The binder covers the exposed face of the β-sheet of ThiS, a bacterial sulfur carrier protein, along with the neighbouring loops, a short helix and the C-terminal tail. The middle of this surface is hydrophobic, and charged side chains line its rim. All the structures here are computational predictions, and each outcome is calculated from the modelled interface rather than measured.

Target sequence: MAHISFTPNLQRHLDVPELDVAAASVAEALDAAFASNPRLRGYLLDDQGRLRRHVAVFVDARQVDDRRRLSDPVGPSSEIFVVQALSGG

Starting design, an 89-residue helical minibinder: SLLERKRRLLRDEMGDDAAFFARKLEEDIERLRREHGPLSRADRAEIERKRRIYTTIFLRIVLIHVFFIFIADESTSDEAEDRFFRWVQ

Backbone model:
């Protein structure tokens, strides 16, 4: 199972626990996280399904660069980190 | 001054993120001790691998904070942000 963690900025706005997901891509992993916490979607994605400007996603040490498709591969040992760079207040 | 506020914000964000990754590594160590008992050479190598991953992610997050605190403003285009995110990889 891939593991998803959320950095402190995001956790200050939304009580989102880390979770394990069965997924083959970042898009699938995030969809599983949205199923567990539907409010998370609005914090991470805009209306077009693209990562919001101040959100970054890492798979292990590699930053996801396709912010629209989120097609980066994810394996059963992958660690996914979701980062919000600026506090929304 | 505005510059002093920006430097303080960067320091606070860096501190929170550093503490987050330090705590993740401590949790990894505790889990290995709980599951494996005394840490083997292989366990120590895995801890070192995770430490390198967390350090790499942290340093990239610092660059992202610097960008959004000191460089980007509300008028920064999506294209400029895309260029920056590609550059930090």
């Amino acid at each position: 199972m891939a593991h998803i963690s959320f950095t402190p900025n995001l956790q200050r706005h939304l009580d989102v626990p880390e979770l394990d997901v069965a997924a083959a891509s970042v898009a699938e992993a995030l969809d599983a996280a949205f199923a567990s916490n539907p409010r998370l979607r609005g914090y991470l994605l805009d209306d077009q399904g693209r990562l919001r400007r101040h959100v970054a996603v890492f798979v292990d040490a590699r930053q996801v660069d396709d912010r629209r498709r989120l097609s980066d591969p994810v394996g059963p040992s992958s660690e996914i980190f979701v980062v919000q760079a600026l506090s929304g207040g | 001054s505005l510059l002093e506020r920006k430097r303080r914000l960067l320091r606070d964000e860096m501190g929170d993120d550093a503490a987050f990754f330090a705590r993740k590594l401590e949790e990894d160590i505790e889990r290995l001790r709980r599951e494996h008992g005394p840490l083997s050479r292989a366990d120590r190598a895995e801890i070192e691998r995770k430490r390198r991953i967390y350090t790499t992610i942290f340093l990239r997050i610092v660059l992202i904070h610097v960008f959004f605190i000191f460089i980007a403003d509300e008028s920064t285009s999506d294209e400029a942000e895309d260029r920056f995110f590609r550059w930090v990889q």

At the outset, the binder's second helix lies across the sheet, setting I57, I61 and I64 against the patch formed by target F58, F81 and V83. Its first helix brings F20 and F21 to target F81, and pairs E13 and D16 with target R12. Its third helix runs along the rim, past target R53, Q63 and R67. This is the first working design, and each candidate is built on, and compared with, the working design of the moment.

The first candidate carries T76G, and its affinity for the target is estimated to be close to that of the working design. Binder T76, in the loop before the third helix, makes a backbone hydrogen bond to target R53, whereas glycine keeps no lasting contact. Binder Q89 also lets go of target Q63, so these peripheral contacts appear dispensable. T76 stays.

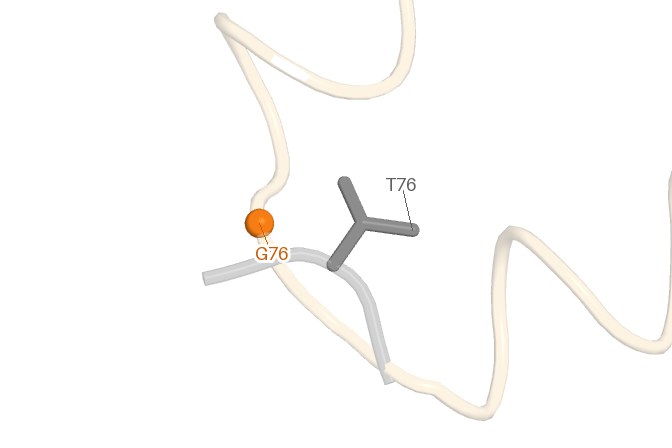
The T76G site, with no target residue near enough to draw; in the close-ups, the old side chain is gray, the new one orange and target residues blue. Dashes in these pictures mark polar contacts in a single prediction; the description keeps to bonds found in a majority of the models.

Scoring I53Y together with Q89R suggests unchanged binding in the model. On the second helix, tyrosine keeps the isoleucine's contacts with target D60 and A61 and adds a hydrogen bond to target E79, but binder Y54 loses its own bond to that glutamate. At the binder's C-terminus, arginine leaves target Q63 for a salt bridge with target D65. Gains and losses may simply cancel, and neither substitution is kept.

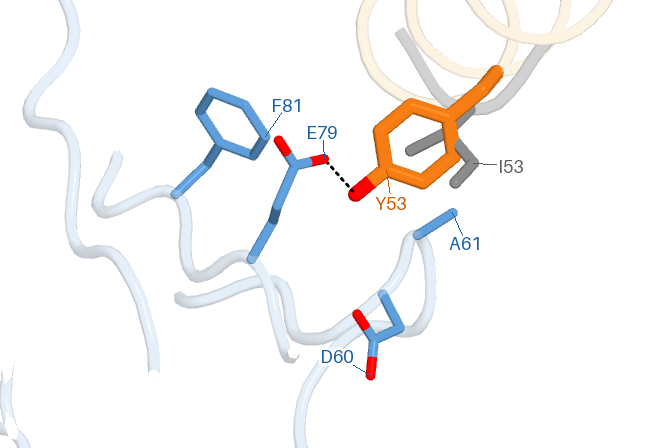
I53Y beside target D60, A61, E79 and F81.

With Q89Y, binding is predicted to hold steady. The terminal glutamine rests against target Q63 and hydrogen-bonds to its backbone, while tyrosine finds no regular partner. A chain end is often mobile, which could explain why losing its contacts costs so little. The working design keeps Q89.

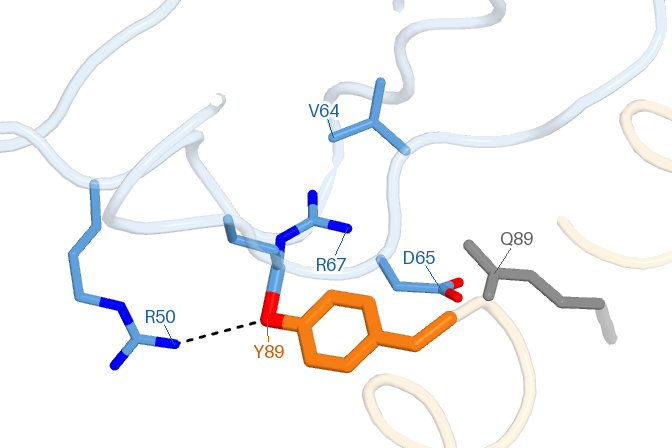
Q89Y, with the old binder superposed on the new pose, near target R50, V64, D65 and R67.

The F68A variant is expected to bind the target about as well. Near the end of the second helix, the phenylalanine ring lies against target R53, H54 and L86. Alanine gives up that packing, although its backbone forms a hydrogen bond with the backbone of target G88. The ring seems to contribute less than its size would imply, but removing it brings no advantage, so F68 remains.

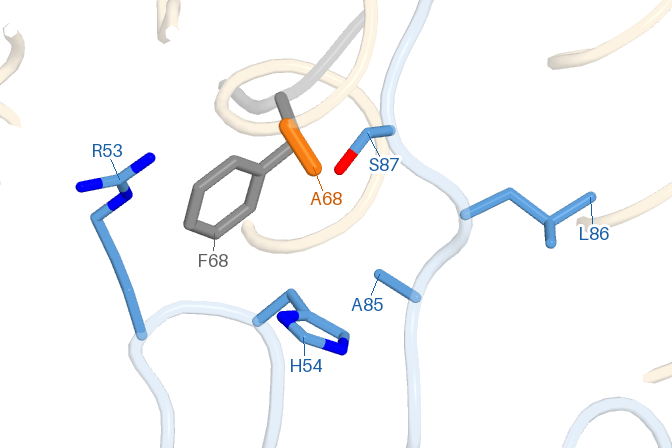
F68A among target R53, H54, A85, L86 and S87.

Predicted affinity for the candidate combining R60K and F85R goes up. On the second helix, lysine does what arginine did, lying against target F58 and hydrogen-bonding to the backbone of target A61. On the third, the new arginine drops the phenylalanine's contact with target Q63 and bonds to the backbone of target R53, despite sitting against the like charge of target R67. Farther off, binder E13 switches from target R12 to S87. The added backbone bond is a plausible source of the gain, but neither substitution is tested alone. Both enter the working design.

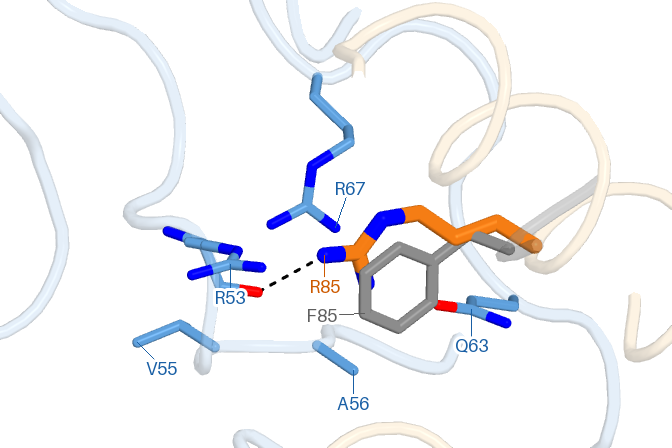
F85R with target R53, V55, A56, Q63 and R67.

For I57V, the computed binding outlook is positive. This residue sits on the second helix at the heart of the interface, where isoleucine touches target F58, D60, A61 and F81. Valine, one carbon smaller, keeps only the two aromatic rings. Meanwhile binder E13 returns from target S87 to its salt bridge with target R12, and binder K24 regains a hydrogen bond to target S5. My reading is that the smaller side chain lets the helix sit more comfortably on the sheet. V57 is carried forward.

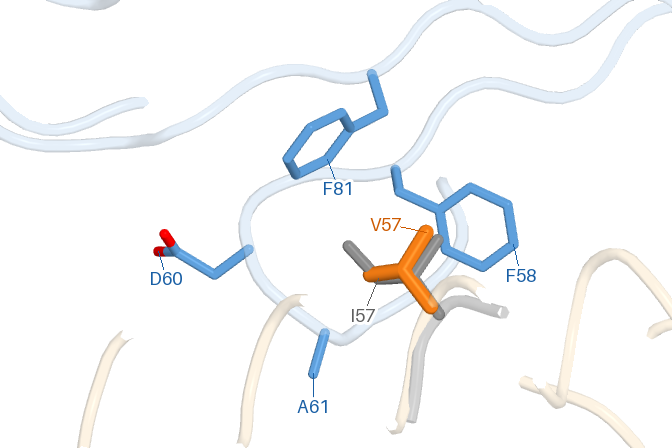
I57V facing target F58, D60, A61 and F81.

The next candidate pairs E13T with V57R, and its affinity is estimated to be far lower than that of the working design. On the first helix, threonine forfeits the salt bridge to target R12 and only grazes target L86. Arginine still contacts target F58 and F81 and reaches the backbone of target D60, but it brings bulk and charge into the hydrophobic centre. Partly burying that charge is probably costly, though the lost salt bridge may contribute too. Both substitutions are discarded.

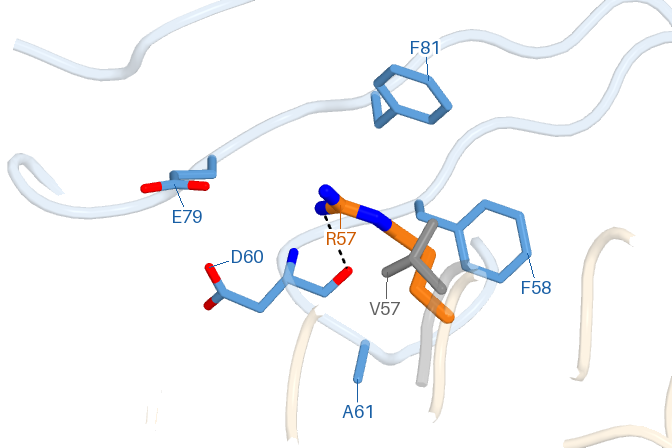
V57R with target F58, D60, A61, E79 and F81.

Scoring F68E suggests no change in predicted binding. The ring's packing against target R53 and H54 gives way to a hydrogen bond with that histidine and a contact with target A85, while binder Q89 loses its hold on target R62 and Q63. Aromatic, small and acidic side chains fare alike at binder position 68, which points to a permissive edge site. F68 is retained.

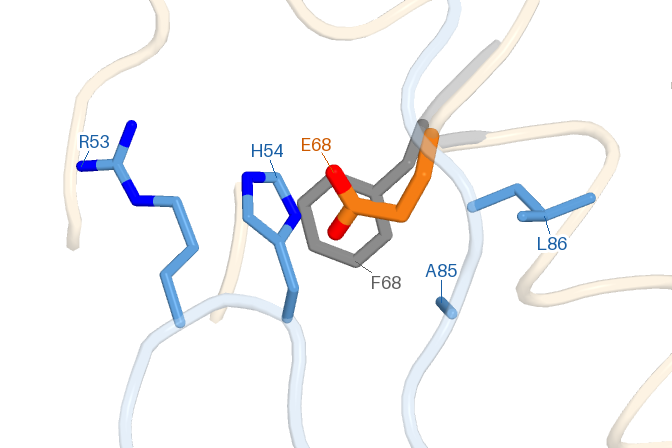
F68E next to target R53, H54, A85 and L86.

With F21M, modelled binding holds steady. Methionine reaches from the first helix to target F81 just as phenylalanine does, although binder I61 slips away from target F58. A flexible hydrophobic chain can apparently stand in for the ring, and the working design stays as it is.

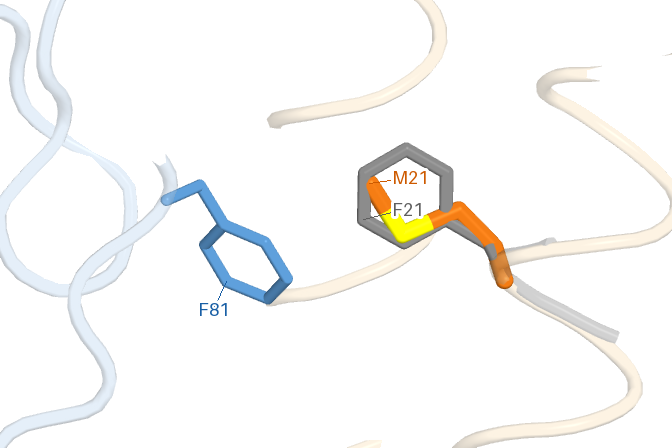
F21M beside target F81.

The variant carrying D17L and D73P is predicted to bind about as well. On the first helix, leucine settles against target T7 and P8, which the aspartate only brushes. In the loop after the second helix, proline loses the backbone hydrogen bond that binder D73 makes to target R53. The two effects could offset each other, or both could be small. Neither substitution is adopted.

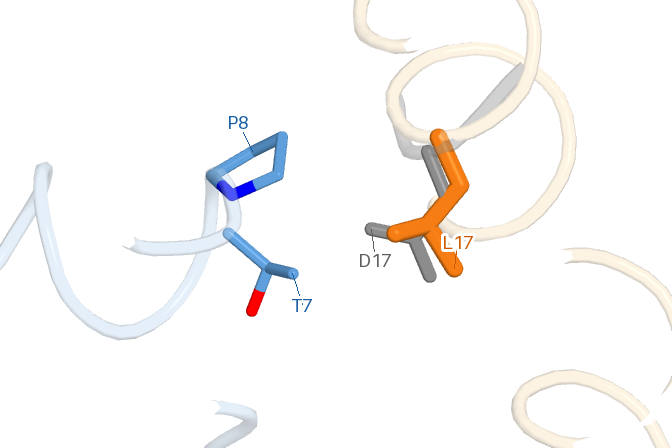
D17L alongside target T7 and P8.

Predicted affinity for the E81V variant rises. The glutamate, on the third helix, both lies against target R53 and forms a salt bridge with it. Valine keeps the packing, and nearby binder D78 takes over the salt bridge. Binder I69 also gains a contact with target S87, although the hydrogen bonds from binder K24 and D73 to the target disappear. Arginine has an aliphatic stem as well as a charged tip, and target R53 may be better served by a nonpolar neighbour and one carboxylate than by two competing acids. V81 joins the working design.

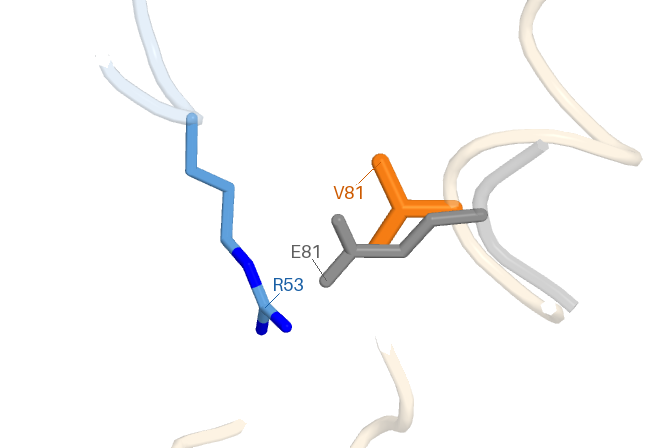
E81V next to target R53.

The computed binding outlook for D78N is neutral. On the third helix, the amide replaces the salt bridge to target R53 with a hydrogen bond, and binder V81 loses contact with that arginine. A polar partner seems to be enough here, and the result cautions against crediting the valine's benefit to packing alone. D78 stays.

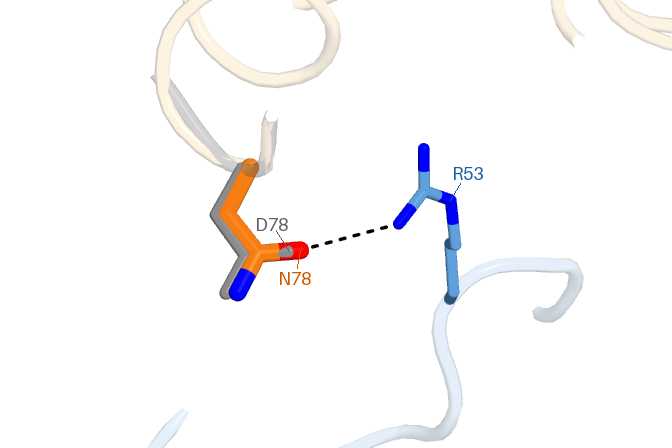
D78N with target R53.

Combining L9I with V81D gives an estimated affinity below that of the working design. On the first helix, leucine rests on target L86, which isoleucine hardly reaches, and binder H65 and I69 also lose their contacts with that tail residue. Aspartate trades the valine's packing for a salt bridge to target R53. The result fits the idea that an acid is unhelpful at binder position 81, but the looser grip on the tail could equally explain it. L9 and V81 remain.

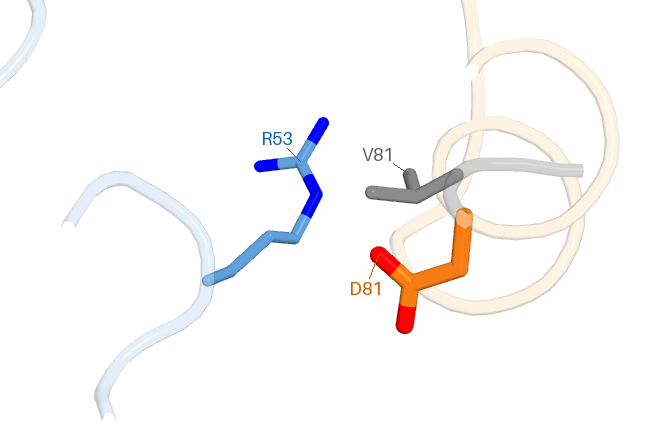
V81D beside target R53.

Scoring F21L suggests that modelled binding is unchanged. Leucine preserves the contact with target F81, while binder V57 loses touch with target F58 and binder E13 gains a hydrogen bond to the backbone of target N9. As with methionine, hydrophobic bulk appears sufficient without aromaticity. The working design keeps F21.

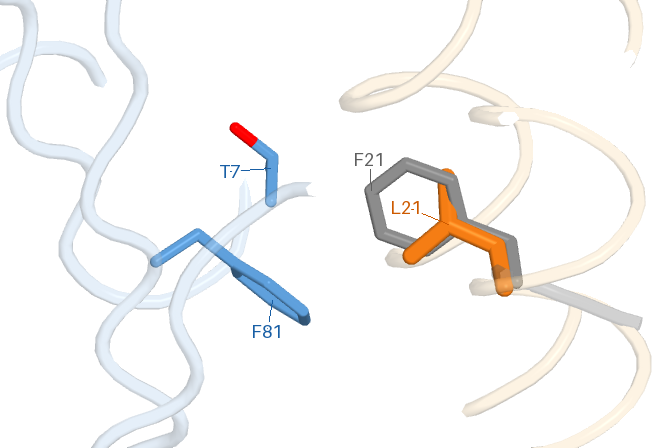
F21L near target T7 and F81.

With A18G and K24L, both on the first helix, binding is expected to stay level. Binder position 18 has no persistent target contact as either alanine or glycine. The lysine pairs with target E79 and leans on target F81, whereas leucine merely skims the surface. Binder F20 also loses target F81, and binder Y54 loses target E79. The contacts do not explain why so much can go at no evident cost. The pair is set aside.

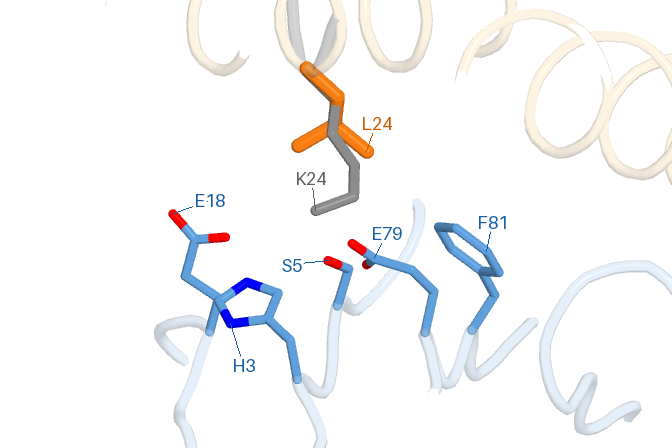
K24L with target H3, S5, E18, E79 and F81.

The I61T variant is predicted to bind the target about as well. Threonine, β-branched like isoleucine, maintains the second helix's contact with target V83, although binder I69 parts from target S87. The similar shape may be why a hydroxyl is tolerated on this side of the hydrophobic patch. I61 is retained.

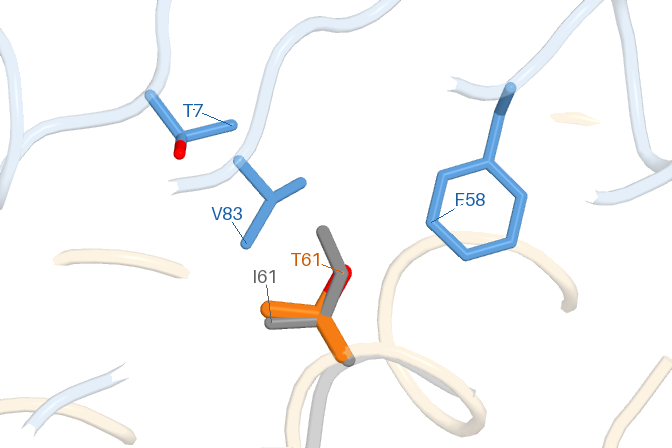
I61T facing target T7, F58 and V83.

Predicted affinity for the Q89N variant stays the same. In the working design, the glutamine now hydrogen-bonds to target R62, D65 and the backbone of Q63. The shorter asparagine reaches only target Q63. Once again, bonds made by the binder's terminus seem to count for little, and Q89 stays.

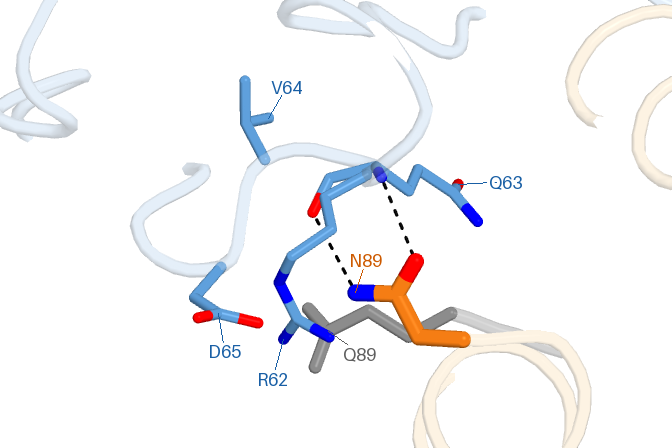
Q89N near target R62, Q63, V64 and D65.

For A19R, the modelled binding outlook is neutral. Neither side chain makes a sustained contact with the target from this spot on the first helix, so the arginine probably extends into solvent. A backbone hydrogen bond between binder F68 and target G88 drops out without apparent consequence. The substitution is not kept.

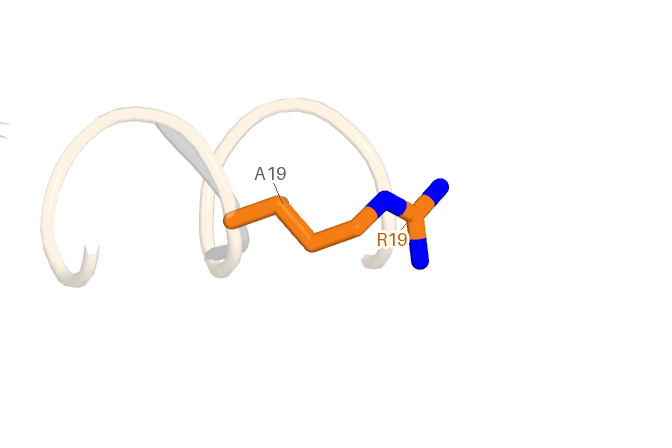
The A19R site, with no target residue near enough to draw.

The candidate with E13A and H65Q has an estimated affinity close to that of the working design. Alanine gives up the salt bridge to target R12 and most of the contact with target L86. On the second helix, glutamine preserves the histidine's contact with target A85 and its hydrogen bond to the backbone of target L86, though it no longer packs against that leucine. Since binder E13 can be spared here, V57R looks the likelier cause of the earlier large drop, although it is never tested alone. Neither E13A nor H65Q is adopted.

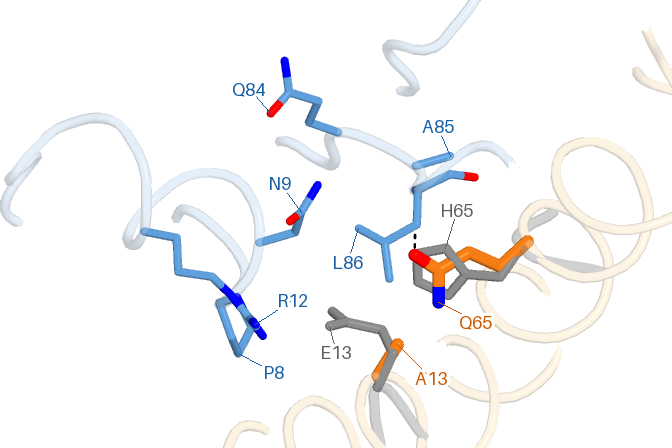
H65Q and E13A with target P8, N9, R12, Q84, A85 and L86.

The best design of the series carries I57V, R60K, E81V and F85R. It is predicted to bind far better than the starting design, and its interface is modelled with confidence.

Final sequence: SLLERKRRLLRDEMGDDAAFFARKLEEDIERLRREHGPLSRADRAEIERKRRIYTTVFLKIVLIHVFFIFIADESTSDEAVDRFRRWVQ

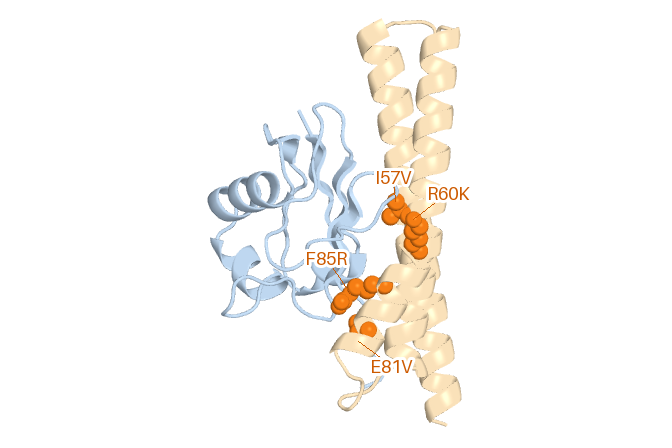
The whole final complex, with the target pale blue, the binder pale orange and the side chains that differ from the start as orange spheres.

Against this surface, the predictions favor a compact hydrophobic centre over target F58, F81 and V83, supplied by binder F20, F21, Y54, V57, I61 and I64. Binder position 57 appears sensitive to size: valine does better than isoleucine, and arginine is best avoided. Binder position 21 accepts phenylalanine, methionine or leucine, and position 61 accepts threonine as well as isoleucine. Binder F20, Y54 and I64 are never varied, so the case for them rests on their contacts.

Around target R53, the predictions favor valine over an acid at binder position 81, even though an acid there makes a salt bridge, and they accept either aspartate or asparagine at binder position 78. Binder K60 and R85 are favored as a pair, each offering a long side chain that hydrogen-bonds to the target backbone. Along the target's tail, it is prudent to keep binder L9 and I69 against target L86, with histidine or glutamine at binder position 65 to bond to its backbone, since the candidate that loosens all of these fares worse, albeit with V81D alongside.

Binder positions 19, 68, 76 and 89 tolerate the substitutions tried and gain nothing from them. Overall, the predictions favor modest nonpolar side chains at binder positions 57 and 81, no large charged residue in the centre, and no reliance on extra salt bridges at the rim.